The target is a UrcA family protein from Alphaproteobacteria, possibly a single domain of it.

Target sequence: MLVAAAVATSAVETWTAGDDGLTQRFAEDLRLATAAMTGPPLRATIAQIEPTSGGKWITTVTFRRAGRDIYVARCTRKERDLPQCAQRAAAAAERLLRKVR

Starting nanobody, numbered sequentially rather than by an antibody scheme: QVQLVESGGGLVQPGGSLRLSCAASGFTISTALMGWYRQAPGKQRELVARFVIGIFTDYADSVKGRFTISGDNAKNTVYLQMNSLKPEDTAVYYCNAIVLGSSGSSRVDEYWGQGTQVTVSS

Nothing here has been measured, and every structure and effect on binding is a model's prediction.

The first mutant combines G101P and R107S in the binder's CDR3, and there is reason to expect much weaker binding. In the parent sequence, G101 grazes the target's R31 and R107 lies against the target's V7. The mutant has no reliable bound pose. Proline may restrict a bend that glycine allows, and serine offers little to cover a valine, but the two effects cannot be separated.

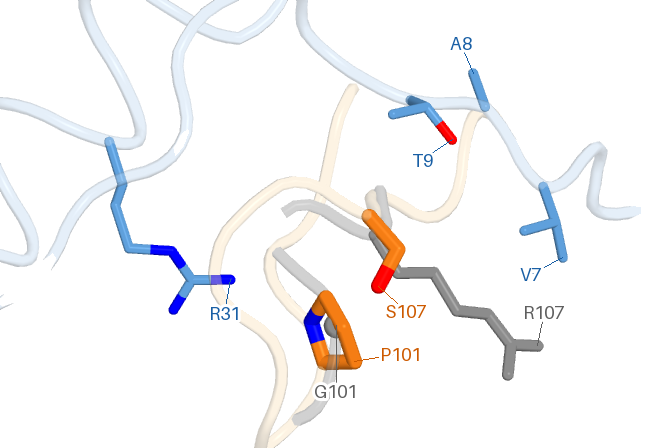
R107S and G101P beside target V7, A8, T9 and R31, with old side chains in gray, new ones in orange and target residues in blue. These views use one predicted model apiece and draw its polar contacts as dashes; some don't hold up in repeat predictions, and the text doesn't count them.

For S103R with E110R, also in CDR3, the prediction is weakened binding relative to the parent sequence. S103 only brushes the target's R31, and the longer arginine reaches Q24 and E28 as well without settling against any of them. R110 retains the main-chain hydrogen bond that E110 makes with target A6. The contacts do not explain the decline, although added positive charge near R31 could contribute.

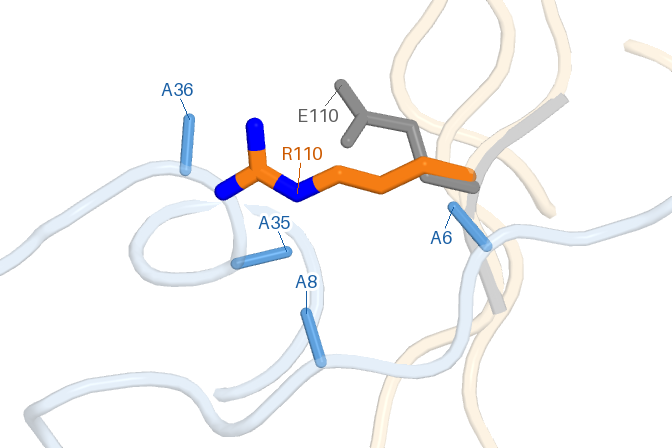
E110R with target A6, A8, A35 and A36.

The mutant carrying A32F and D109R has far lower predicted affinity than the parent sequence. The binder's A32, in CDR1, sits at the edge of target L32, while D109 in CDR3 lightly meets target A6 and V7. No dependable complex is modelled afterwards. A phenyl ring may not fit where a methyl group did, or the charge reversal may disturb CDR3.

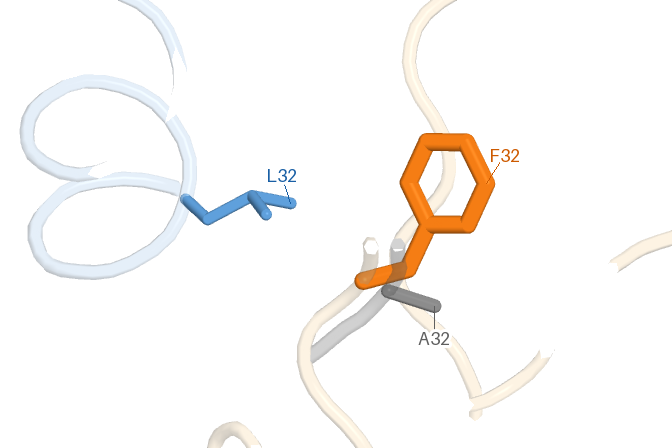
A32F near target L32, with the mutant laid onto the parent's pose.

Together, R107W and Y111L seem to hurt predicted binding badly. These CDR3 positions lie along the target's N-terminal stretch, R107 against V7 and Y111 against V3 and A5. Tryptophan and leucine might seem natural partners for such nonpolar residues, yet the mutant cannot be placed with confidence. Shape may count for more than hydrophobicity in at least one of these positions.

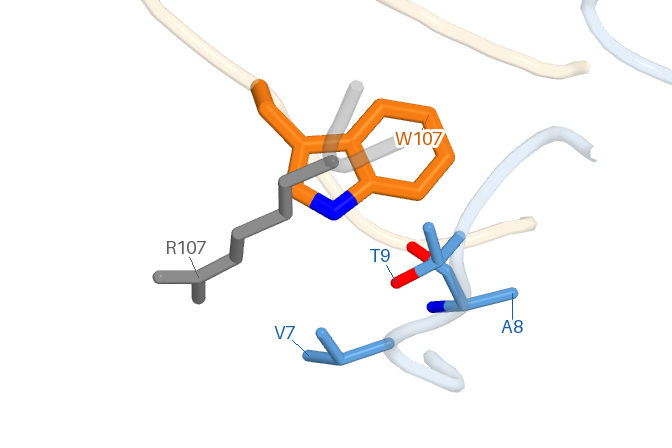
R107W beside target V7, A8 and T9, overlaid on the parent's pose.

Applied to CDR2, G54V and I55N are predicted to be strongly detrimental. G54 just reaches the target's P83, and I55 rests on D29 in a target helix. With both substitutions, the pose becomes uncertain. Valine could crowd a tight turn or strain its backbone, while asparagine replaces a nonpolar packing surface with an amide that is costly to bury. Either could account for the loss.

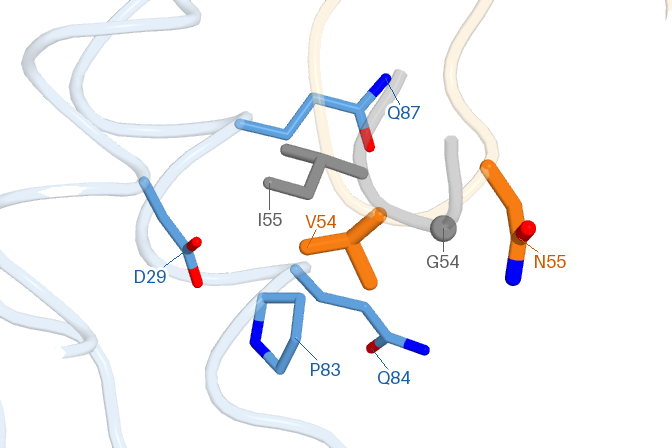
I55N and G54V among target D29, P83, Q84 and Q87, overlaid on the parent's pose.

There is reason to expect that S102P with R107G makes binding weaker. The binder's S102 has only a marginal contact with target R31, and glycine at 107 removes the side chain that covers target V7. The modelled placement is unreliable. Serine, tryptophan and glycine at 107 have now each appeared in a poorer mutant, which suggests keeping arginine, though each came with another substitution.

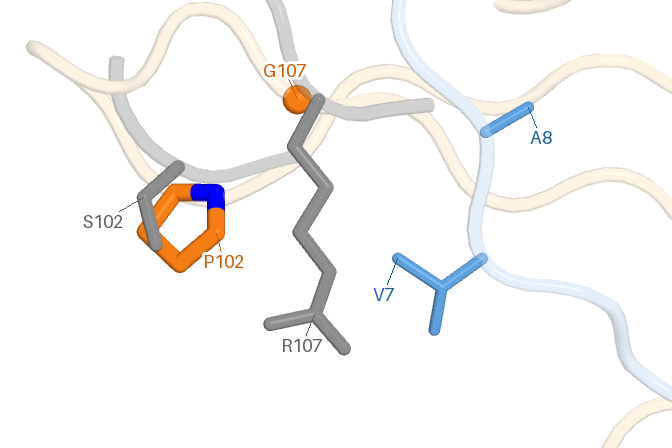
R107G and S102P with target V7 and A8.

The call for R50Y alone is sharply weakened predicted binding. This CDR2 arginine makes only glancing contact with the target's A36, yet the tyrosine mutant has no trustworthy pose. So faint a contact does not explain so large an effect. R50 may support neighboring binder residues, or a rigid ring may not fit the space that its flexible chain occupies.

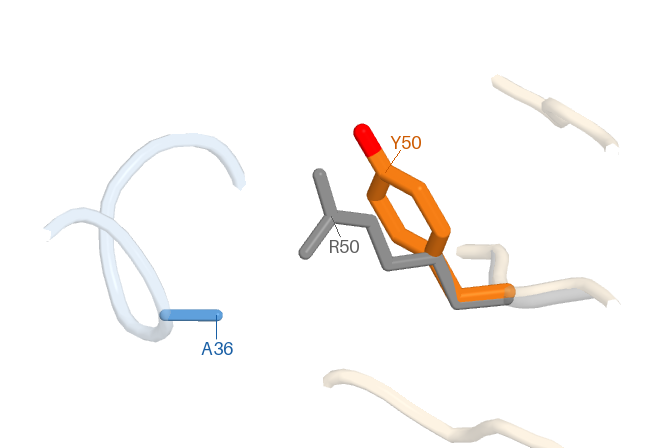
R50Y near target A36, overlaid on the parent's pose.

With S102W, predicted affinity is far lower than that of the parent sequence. A small CDR3 serine at the fringe of target R31 becomes the bulkiest side chain, and no convincing complex results. Taken with the earlier proline mutant, this suggests that the loop prefers a small, adaptable residue here. A light contact need not mean there is room to fill.

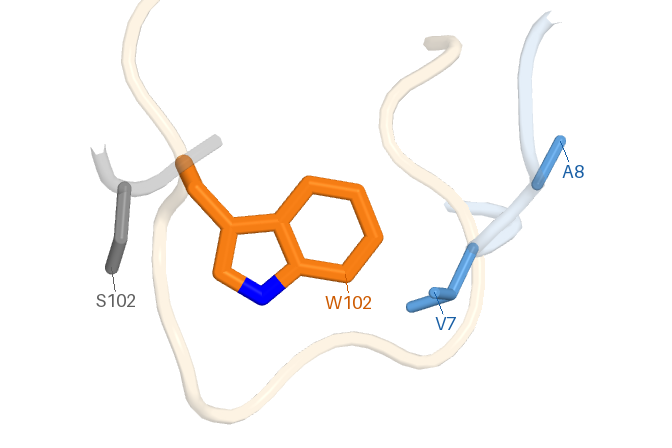
S102W with target V7 and A8, overlaid on the parent's pose.

S106Y paired with Y111K appears to do serious harm to predicted binding. The binder's S106 shares a main-chain hydrogen bond with target S10 and sits against E13, while Y111 covers target V3 and A5. None of these can be confirmed in the mutant, whose pose is uncertain. Tyrosine may be too large for the close approach at 106, and lysine puts a charge beside nonpolar target residues.

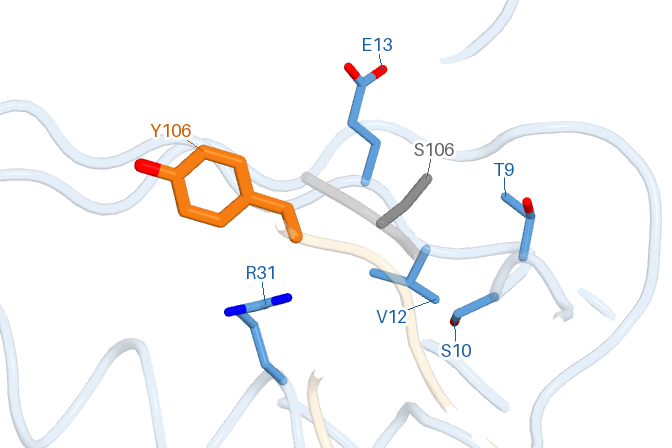
S106Y among target T9, S10, V12, E13 and R31, overlaid on the parent's pose.

Introduced into CDR3, I98K and G104L are predicted to be highly unfavorable. I98 makes a nonpolar contact with the target's A36, and G104 skims R31. The mutant yields no credible binding arrangement. Lysine would bring a charge to a site with only an alanine to meet it, and leucine could hinder the turn through this serine- and glycine-rich loop.

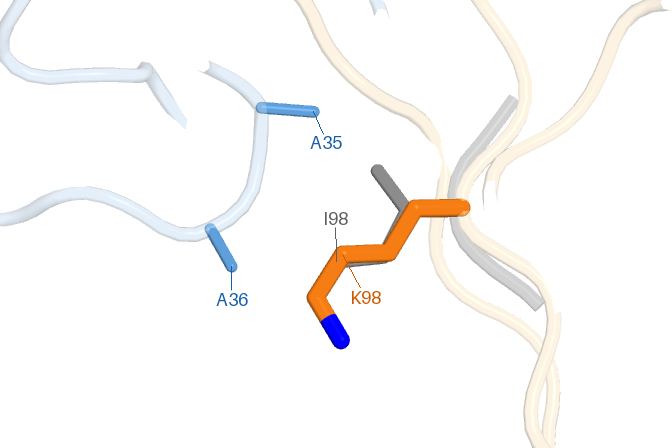
I98K beside target A35 and A36.

One can expect V108A with E110N to make binding much weaker. In the parent sequence, V108 and E110 pair backbone to backbone with target A8 and A6, as neighboring strands do in a β-sheet, and V108 also presses against A8. The mutant is not docked reliably. Alanine and asparagine can still form main-chain hydrogen bonds, but both are poor strand formers compared with valine, so a less stable strand is a plausible cause.

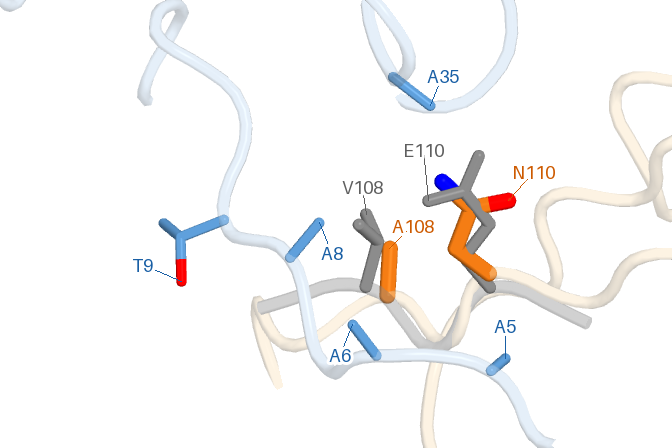
V108A and E110N with target A5, A6, A8, T9 and A35.

For F56D with S106G, the predicted call is greatly weakened binding. F56 in CDR2 lies against the target's helical residues A33 and Q87, and S106 anchors CDR3 at target S10 and E13. No well-defined pose remains. Aspartate exchanges a nonpolar surface for a charge, while glycine may loosen the backbone where it bonds to S10. The blame cannot be assigned to either alone.

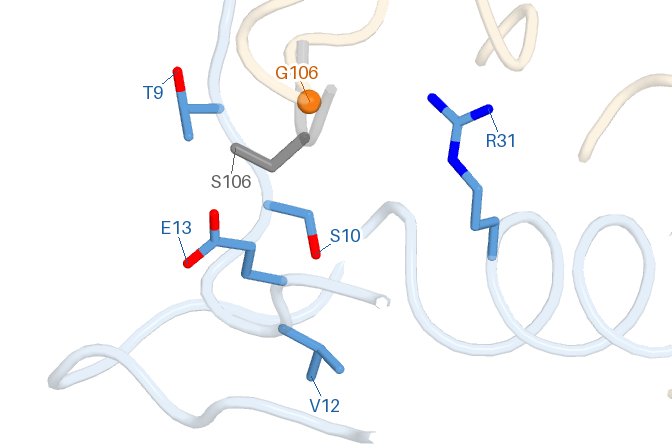
S106G among target T9, S10, V12, E13 and R31, overlaid on the parent's pose.

The I55V mutant has higher predicted affinity than the parent sequence. Valine keeps the isoleucine's contact with target D29 and also settles against target P83. It is still nonpolar and β-branched, unlike the asparagine tried earlier, but is one carbon smaller, which may let CDR2 sit more snugly against the helices. Because this is a lone substitution, the gain belongs to it, and the mutant becomes the parent sequence.

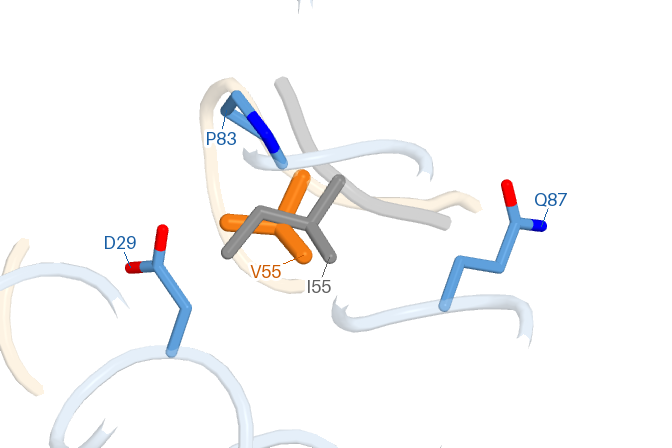
I55V with target D29, P83 and Q87.

T31N together with E110V seems to help predicted binding. In CDR1, N31 grazes target L32 just as threonine did. In CDR3, V110 preserves the main-chain hydrogen bond to target A6 and adds packing against it, although V55 loses its hold on target P83. Valine favors strands and suits an alanine neighbor, as the arginine and asparagine tried here do less well. That makes E110V the likelier contributor, but it is not tested alone. Both substitutions are carried forward.

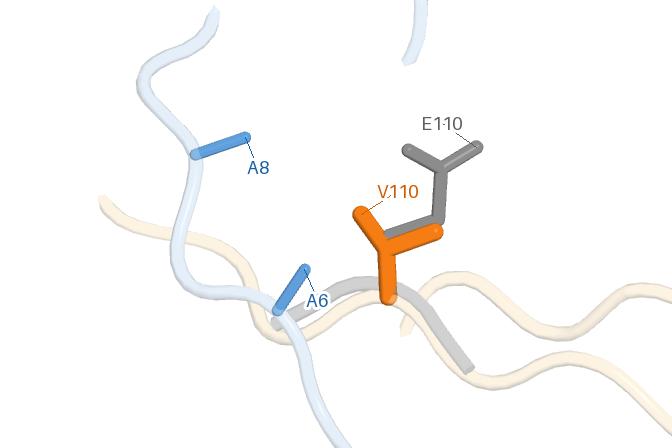
E110V beside target A6 and A8.

Applied to the new parent sequence, S30N and F56V are predicted to be beneficial. S30 in CDR1 only skirts target L32, whereas N30 gains a backbone hydrogen bond to target R25. The binder's N31 now hydrogen-bonds to R25 too, a natural pairing of amide and guanidinium. In CDR2, V56 retains the phenylalanine's contacts with target A33 and Q87, and V55 gains one with A86. A compact nonpolar residue apparently suffices at 56, and the loops may have reseated together. Both substitutions join the parent sequence, with their separate contributions unknown.

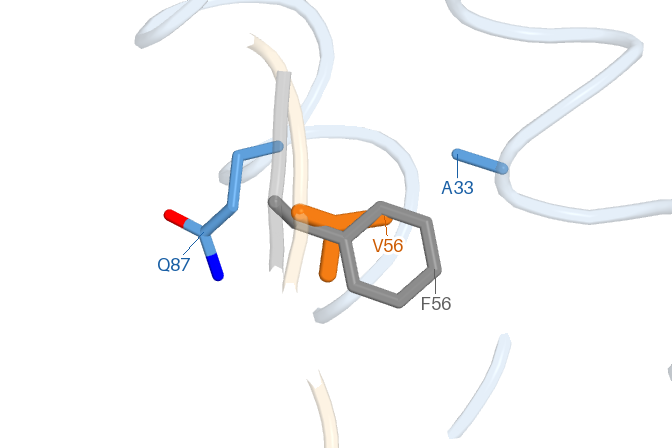
F56V with target A33 and Q87.

There are grounds to expect that L33A with L100I makes binding weaker. In the current parent sequence, the binder's L33 lightly borders target L32, A35 and A36, and alanine reaches only L32. I100 meets the same target residues as L100, namely E28, R31 and L32. Thinner nonpolar coverage from CDR1 is the visible change, though the different branching of isoleucine could also worsen the fit.

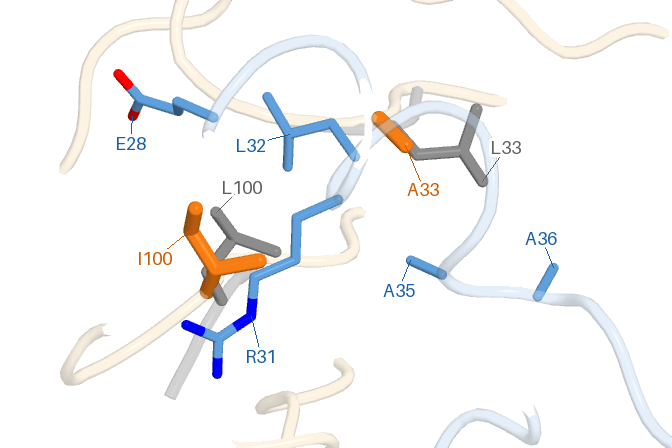
L100I and L33A with target E28, R31, L32, A35 and A36.

G54A with G104D is called as severely weakening predicted binding. Locally, little changes: the binder's A54 still grazes target P83, and D104 stays at the edge of target R31 without a salt bridge, while losing a faint contact with T14. Farther away, N30 and N31 lose their hydrogen bonds to target R25. Replacing the glycines may reshape the loops and shift the binder. This would fit the earlier G54V and G104L mutants, although neither position is tested alone.

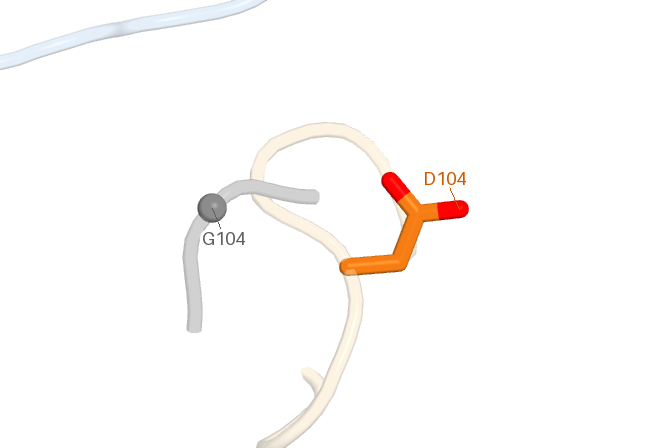
G104D, with the parent binder laid onto the mutant's pose and no target residue close enough to be drawn.

The Y111R mutant shows far lower predicted affinity than the parent sequence. Y111, at the end of CDR3, rests on target A5, and with arginine there the complex is no longer modelled with confidence. This substitution isolates a position that also changed in the leucine and lysine mutants. All three replacements lack the aromatic ring, which may cover the target's N-terminal stretch, brace CDR3, or do both.

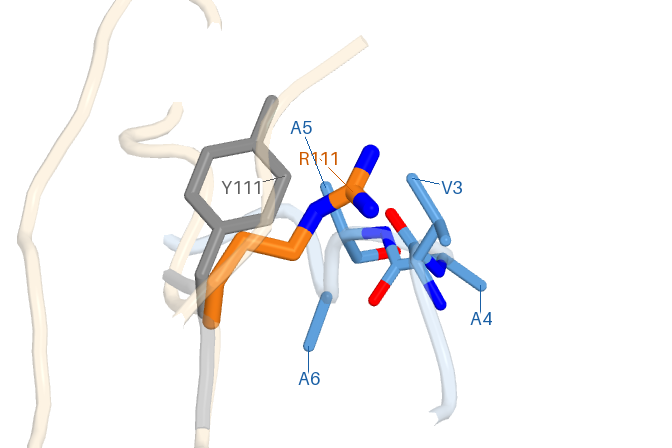
Y111R beside target V3, A4, A5 and A6, overlaid on the parent's pose.

S105P seems to make little difference to predicted binding. The binder's S105 has a backbone hydrogen bond to target R31. Proline gives this up, but lies against target E13, T14 and W15 and forms a main-chain hydrogen bond with T14. The new contacts seem roughly to offset the lost one, and the parent sequence keeps its serine.

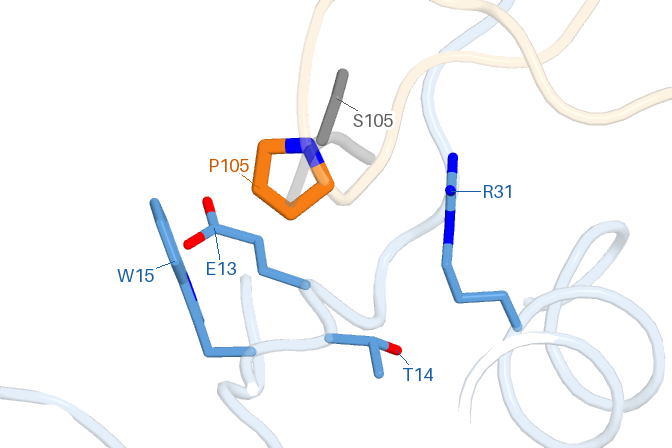
S105P with target E13, T14, W15 and R31.

The best design carries S30N, T31N, I55V, F56V and E110V. It has a confidently modelled interface and is predicted to bind far better than the starting nanobody.

Final sequence: QVQLVESGGGLVQPGGSLRLSCAASGFTINNALMGWYRQAPGKQRELVARFVIGVVTDYADSVKGRFTISGDNAKNTVYLQMNSLKPEDTAVYYCNAIVLGSSGSSRVDVYWGQGTQVTVSS

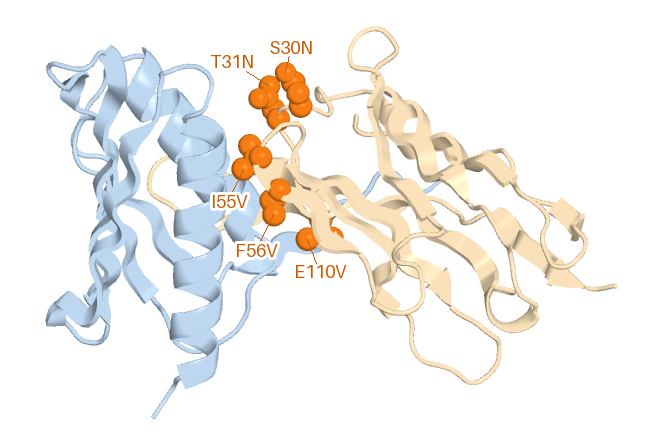
The final complex, with the target in pale blue, the binder in pale orange and side chains that differ from the start as orange spheres.

The predictions favor a binder whose CDR3 runs as a strand along the target's N-terminal segment. Binder positions 106, 108 and 110 pair through the backbone with target S10, A8 and A6, and the preferred residues are a small serine at 106 and strand-forming valines at 108 and 110. R107 covers target V7, while D109 and the aromatic Y111 meet A5.

On and beside the target's helices, the predictions favor nonpolar side chains: binder L100 against E28, R31 and L32, V52 against L32, and I98 against A36, with L33 worth retaining nearby. Compact valines suit position 55, against target D29, A86 and Q87, and position 56, against A33 and Q87. Hydrogen bonds complete the interface, from binder N30 and N31 to target R25, and from S102 and S105 to target R31. Position 105 also tolerates proline.

The clearest changes to avoid, each predicted to be damaging on its own, are tyrosine for R50, tryptophan for S102 and arginine for Y111. Paired substitutions argue more tentatively against replacing G54, G101, G104 or R107, and against placing charges at the nonpolar positions 56 and 98. Several of these binder residues make only faint contact with the target, so a residue's contacts alone are a poor guide to whether it can be changed.